Minibinder edits against a DUF2577 domain-containing protein

An aspartate on a strand of this DUF2577 domain-containing protein stood out in the binding site, a negative charge flanked by leucines and other nonpolar side chains. A 73-residue minibinder was edited against that surface. All structures and binding outcomes here were computed from models of the interface, not measured.

Target sequence: MLDIIKKASLSAVGSTNPVAVQYGTVTSVHPLEVNVDQRFSLTEDFLVVGESMTEYKLTISGEEYIIRKGLAIGDTVLLIRYQGGQTYLVLDRLVKHHDSAGRND

Starting binder: DSKAEREKLLKDLRTVNENIERRKKELAEFIELAPFAAASQAKSQERFKKSEIKNIAMLEEVREQILEELAKQ

Predicted structure:
């Protein structure tokens, strides 16, 4: 995984913008589809998604605690395009948290 | 335009930094909770932790590339 990111970053040296962070919106989850800038859609064939984009729960004393939510329609995702390909790596989900309780207002 | 490019890089840097900090906080909270979870989840806990460490490292590499590009400006 790290080698893939280094290859994408290194191969972009000398281009117009070697660090090409892009953002997309999830429009479908089964199958996964992401719309980039409301201009084009990427289907599963063009996306690399790690296990980190799936739901994970712990069970503690019989109760379930959601540690990580899975991707949902409407989520914004952070994308990196591979050098020389049409494939995008989904690095993270951007969750615009609504008024964090920890802000001490 | 190099001014617009710099402003985009700064915005991307803020976004990546925020995601790194969020993921580190979530990993720390997971590590605190994990000992209390059902023993049957030990293998999936290790997989989750390794995956989060990798994702944080990937985000840190992206941050490094943004900083390198900013240094060229």
């Amino acid at each position: 995984m790290l080698d893939i990111i280094k290859k994408a970053s290194l191969s972009a040296v000398g281009s117009t913008n070697p660090v090409a962070v892009q953002y997309g919106t999830v429009t479908s989850v089964h199958p996964l589809e992401v719309n980039v800038d409301q201009r084009f859609s990427l289907t599963e064939d063009f996306l690399v998604v790690g296990e980190s984009m799936t739901e994970y729960k712990l069970t503690i004393s019989g109760e379930e605690y959601i540690i990580r939510k899975g991707l949902a329609i409407g989520d914004t995702v952070l994308l990196i395009r591979y050098q020389g390909g049409q494939t995008y790596l989904v690095l993270d989900r951007l969750v615009k948290h609504h008024d964090s309780a920890g802000r001490n207002d | 335009d190099s001014k617009a490019e710099r402003e985009k890089l700064l915005k991307d840097l803020r976004t990546v930094n925020e995601n790194i900090e969020r993921r580190k906080k979530e990993l720390a909270e997971f590590i605190e909770l994990a000992p209390f979870a059902a023993a049957s989840q030990a293998k999936s806990q290790e997989r989750f932790k390794k995956s989060e460490i990798k994702n944080i490292a990937m985000l840190e590499e992206v941050r490094e590339q943004i900083l390198e590009e900013l240094a060229k400006q």

At the start, the binder's first helix placed N19, R22 and R23 around that aspartate, target D92. Its connecting loop hydrogen-bonded to the backbone of target K57 and T59, and its second helix ran from target Y56 past L91 to P18. Each variant was built on the running best and compared with it.

Variant 1. R47Q+E69Q changed the binder's second helix, where R47 had formed a salt bridge with target E51 and E69 had rested on target P18. The modelled interaction got stronger, and both edits were carried forward. Q47 only grazed E51, Q69 stayed on P18, and binder R23 gained a hydrogen bond to the backbone of target S52. The salt bridge was apparently dispensable, but neither edit could be credited alone.

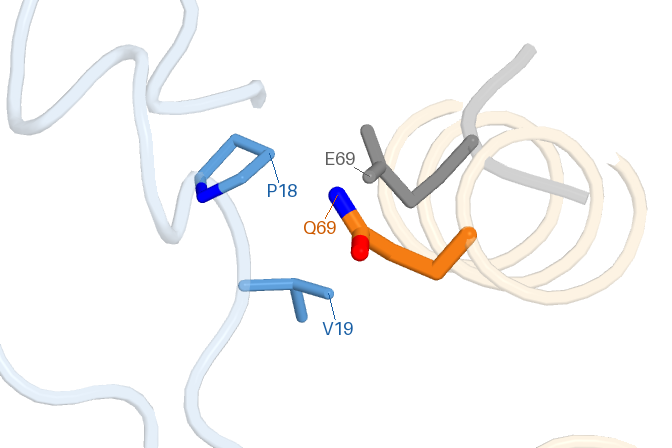
E69Q beside target P18 and V19, with the old side chain gray, the new one orange and target residues blue. Only one of the repeated predictions is pictured each time, with dashes for its possible hydrogen bonds; the description keeps to bonds found in a majority of the models.

Variant 2. In Q47R+F48Y, the binder's Q47 had been just within reach of target E51, while F48 had packed against target Y56, I67 and R68. The modelled interaction became much weaker, and the pair was dropped. R47 restored the salt bridge and Y48 kept the same neighbours, but binder R23 lost its bond to target S52. The added hydroxyl may have suited this partly nonpolar patch poorly, though the reversal at 47 could also have contributed.

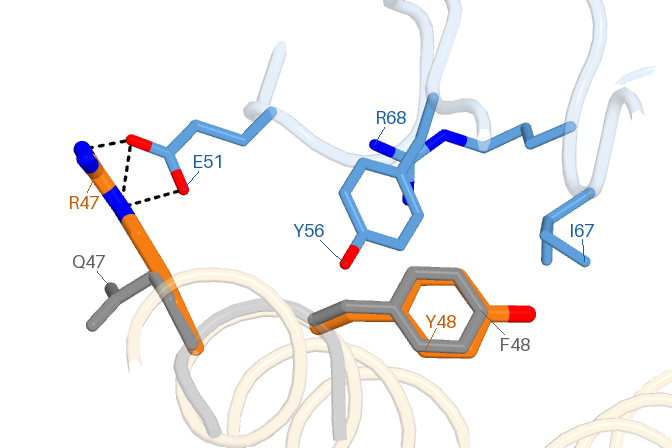
Q47R+F48Y with target E51, Y56, I67 and R68.

Variant 3. D12Y replaced a binder aspartate that lay against target V21 and hydrogen-bonded to target Y23. A far weaker modelled interaction ruled it out. Y12 bonded to the V21 backbone instead of Y23, and binder K8 lost its own bond to that backbone. The bulky ring probably disrupted a polar arrangement that the short carboxylate had fitted.

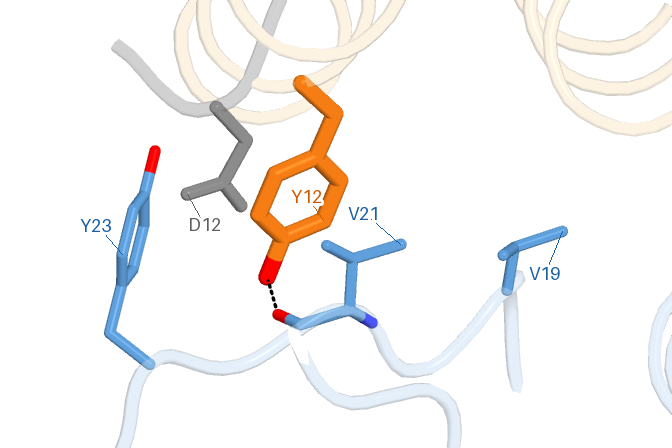
D12Y with target V19, V21 and Y23.

Variant 4. R23Q+S44A edited both binder helices. R23 had formed a salt bridge with target D92 and bonded to the S52 backbone, close to the like charge of R68; S44 had hydrogen-bonded to target Y56. The modelled interaction weakened sharply, and neither edit was kept. No reliable pose emerged, so new contacts could not be read. Glutamine lacks the charge and alanine the hydroxyl, and either loss might have mattered.

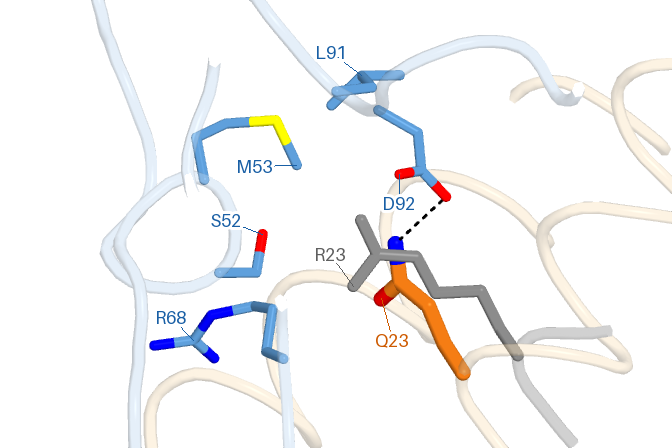
R23Q with target S52, M53, R68, L91 and D92.

Variant 5. R23Y changed only the binder arginine that spanned target D92 and S52. The running best stayed in place, as the modelled interaction got much weaker. The tyrosine merely brushed target S52, M53, L91 and D92. A neutral ring apparently could not replace a long, positive side chain that reached both a carboxylate and the backbone.

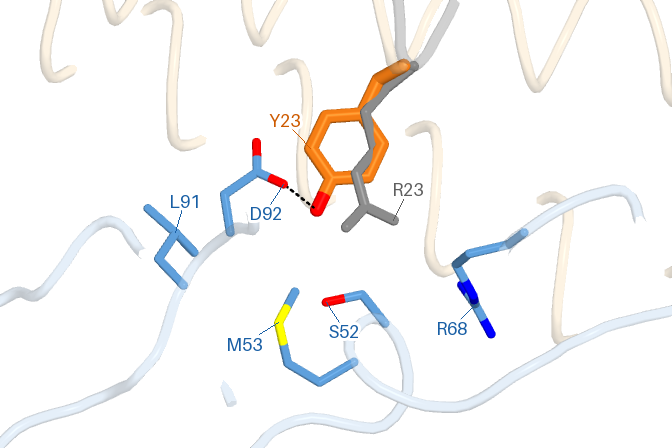
R23Y with target S52, M53, R68, L91 and D92.

Variant 6. F30V+F48Y altered two binder phenylalanines: F30 had covered target L58 and I67, and F48 had touched target Y56, I67 and R68. The result was a much weaker modelled interaction, and the edits were discarded. V30 no longer reached L58, and Y48 lost I67. Poorer coverage of this hydrophobic patch was a likely cause. F48Y had now appeared in two large declines, but never alone.

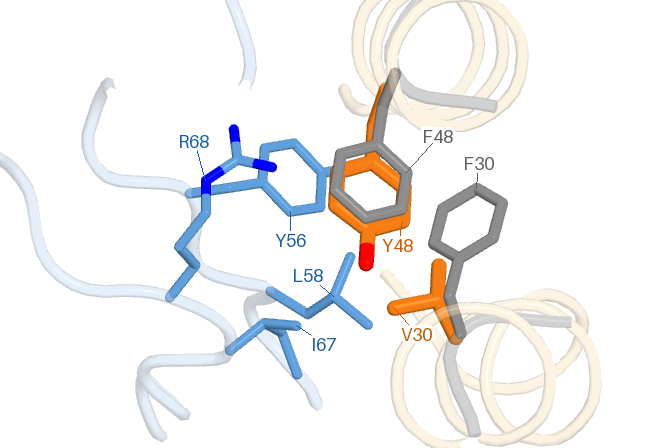
F30V+F48Y with target Y56, L58, I67 and R68.

Variant 7. E18I replaced a glutamate on the binder's first helix that had no consistent target contact. The modelled interaction was essentially unchanged, and the edit was not adopted. Isoleucine found no steady partner either, which probably explained why the switch from charged to nonpolar mattered so little.

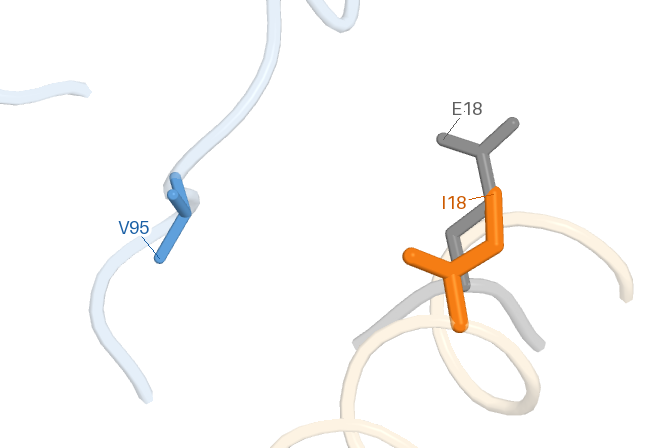
E18I with target V95.

Variant 8. A37L enlarged a binder loop residue that sat against target L58. This weakened the modelled interaction greatly, so alanine stayed. The variant could not be placed on the target with confidence. Leucine may have been too large for a spot where the neighbouring binder A38 approached target T59 closely enough to bond backbone to backbone.

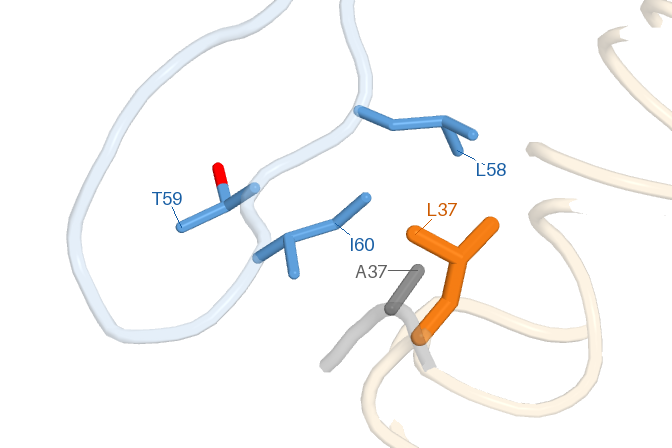
A37L laid onto the earlier design's pose, with target L58, T59 and I60.

Variant 9. Q65N shortened a binder side chain that had leaned on target S9 and V19. The modelled interaction strengthened, making this the running best. N65 still touched V19 and now hydrogen-bonded to its backbone, as did binder Q69. The shorter amide seemed to sit at a better distance from the backbone of this target loop.

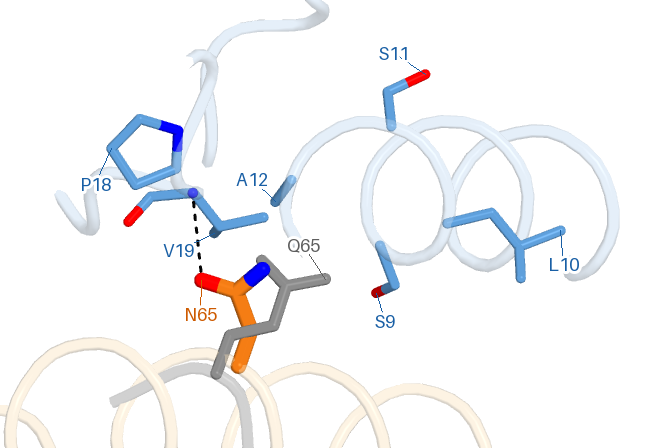
Q65N with target S9, A12, P18 and V19.

Variant 10. E52Q removed the charge from a binder glutamate that had formed a salt bridge with target R68. The edit gave a stronger modelled interaction and was carried forward. Q52 made only glancing contact with target S52 and R68, and binder F30 slipped off target I67. These contacts did not explain the gain.

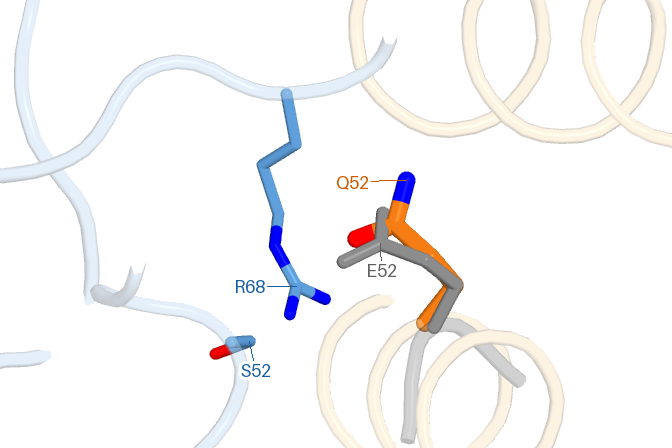
E52Q with target S52 and R68.

Variant 11. N19E replaced the binder asparagine that rested against target D92. The modelled interaction was far weaker, and the edit was set aside. With no dependable pose, the reason could only be inferred: a carboxylate here would probably repel D92 and compete with it for the binder's nearby arginines.

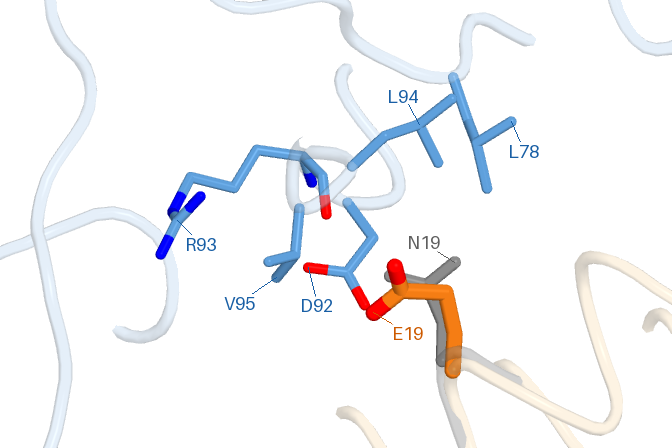
N19E laid onto the earlier design's pose, with target L78, D92, R93, L94 and V95.

Variant 12. Q41E+Q69I replaced two binder amides. Q41 had bonded to the backbone of target K57 and T59 and packed on L58; Q69 had touched target P18 and bonded to the V19 backbone. The modelled interaction got much weaker, leaving the running best unchanged. E41 barely met its strand, and I69 lay against P18 and V19 without the hydrogen bond. Neither replacement side chain can donate a hydrogen bond to a backbone carbonyl, so either could have caused the decline.

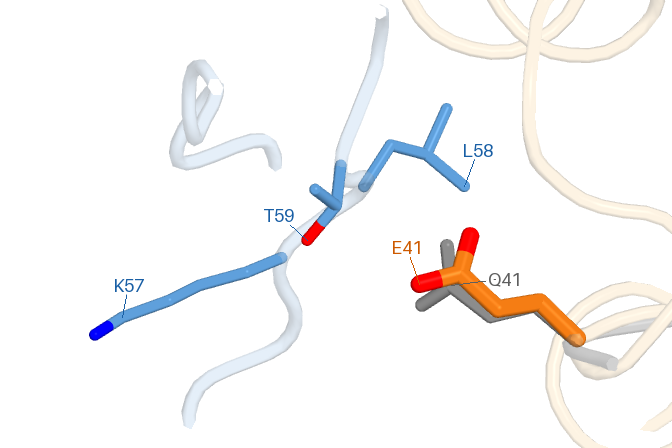
Q41E with target K57, L58 and T59, the old binder laid onto the new pose.

Variant 13. T15M+S51K lengthened two binder residues. T15 had nestled against target L78 and L94, while S51 had touched target E51 and hydrogen-bonded to R68. A large drop in modelled interaction strength followed, and both edits were rejected. M15 lay on target Y23 instead, and K51 formed a salt bridge with E51. Meanwhile binder R22 lost its salt bridge to target D92, and binder R23 let go of target S52. One or both longer side chains may have unsettled the arginines.

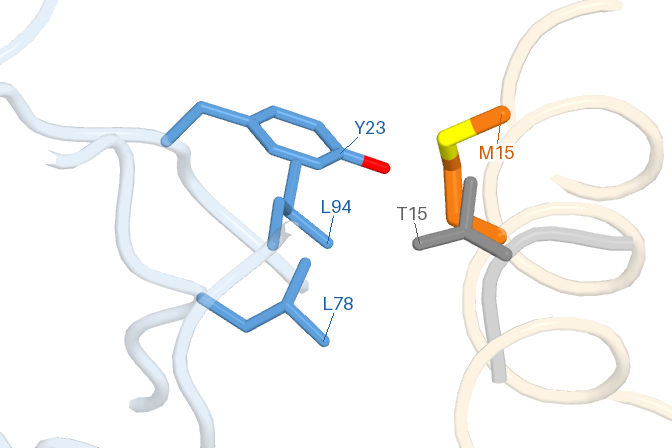
T15M with target Y23, L78 and L94.

Variant 14. L59K put a positive charge where the binder's leucine had packed against target L91 and D92. The modelled interaction got weaker, so leucine was retained. K59 stayed on L91 and formed a salt bridge with D92, but binder R22 lost its own, and binder R23 lost its bond to target S52. The lysine seemed to compete for an aspartate that already had partners.

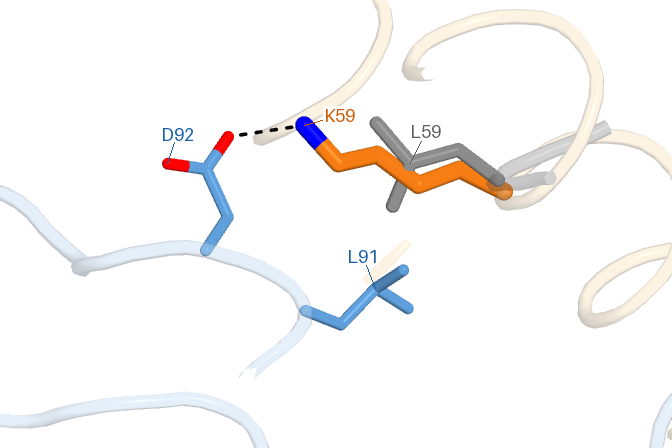
L59K with target L91 and D92.

Variant 15. R23L returned to the binder arginine that paired with target D92 and bonded to the S52 backbone. The modelled interaction weakened markedly, and the edit went no further. L23 scarcely touched D92 and had no contact with S52. As with tyrosine, and possibly glutamine, the lost charge and reach probably outweighed any relief from repulsion by target R68.

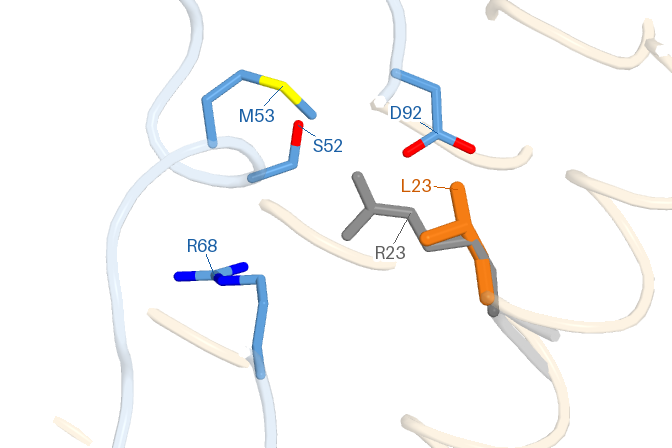
R23L with target S52, M53, R68 and D92.

Variant 16. N19L+M58L placed leucines at binder positions that had touched target D92 and L91, respectively. The modelled interaction came out weaker, and the pair was not kept. L19 spread across target L78, D92 and L94, and binder L58 reached target I5 as well as L91. However, binder T15 lost target L78, and binder R23 lost its bond to target S52. The added packing may have displaced better contacts, though the two edits could not be separated.

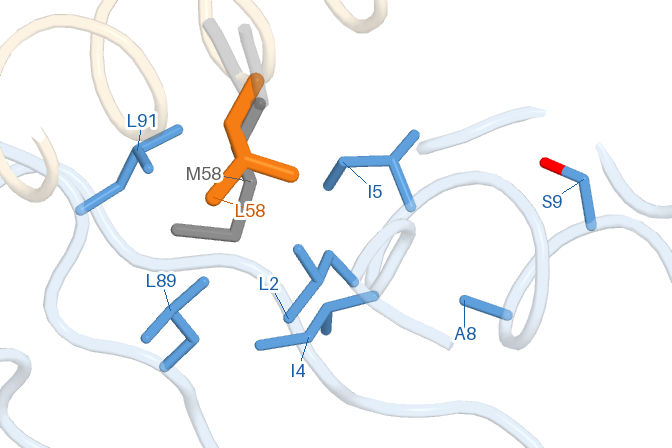
M58L with target I5, A8, L89 and L91.

The best design overall was variant 10, carrying R47Q+E52Q+Q65N+E69Q. Its modelled interaction was far stronger than the starting binder's, and its interface was predicted with confidence.

Final binder: DSKAEREKLLKDLRTVNENIERRKKELAEFIELAPFAAASQAKSQEQFKKSQIKNIAMLEEVRENILEQLAKQ

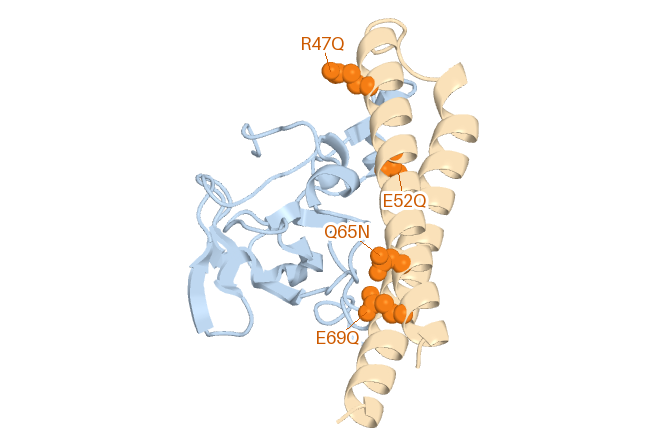
The whole final complex, with the target pale blue, the binder pale orange and side chains that differ from the start as orange spheres.

For this target, the predictions favored surrounding D92 with binder R22 and R23, a neutral N19 and a nonpolar L59. Arginine at 23 had the clearest support, while an acid at 19 or an extra lysine at 59 was disfavored. The hydrophobic patch around target Y56, L58 and I67 was best served by binder F30 and F48, although these were only tested in paired edits, with a small A37 beside them.

Along the target's exposed backbone, the predictions favored binder amides: N65 and, less certainly, Q41 and Q69. Short polar residues were preferred at binder 12 and, tentatively, at 15 and 51. Neutral glutamines at binder 52 and, in a paired edit, 47 did better than residues that formed salt bridges. The things to avoid were bulk at 12 or 37 and new charge pairs that came at the expense of the arginines around target D92.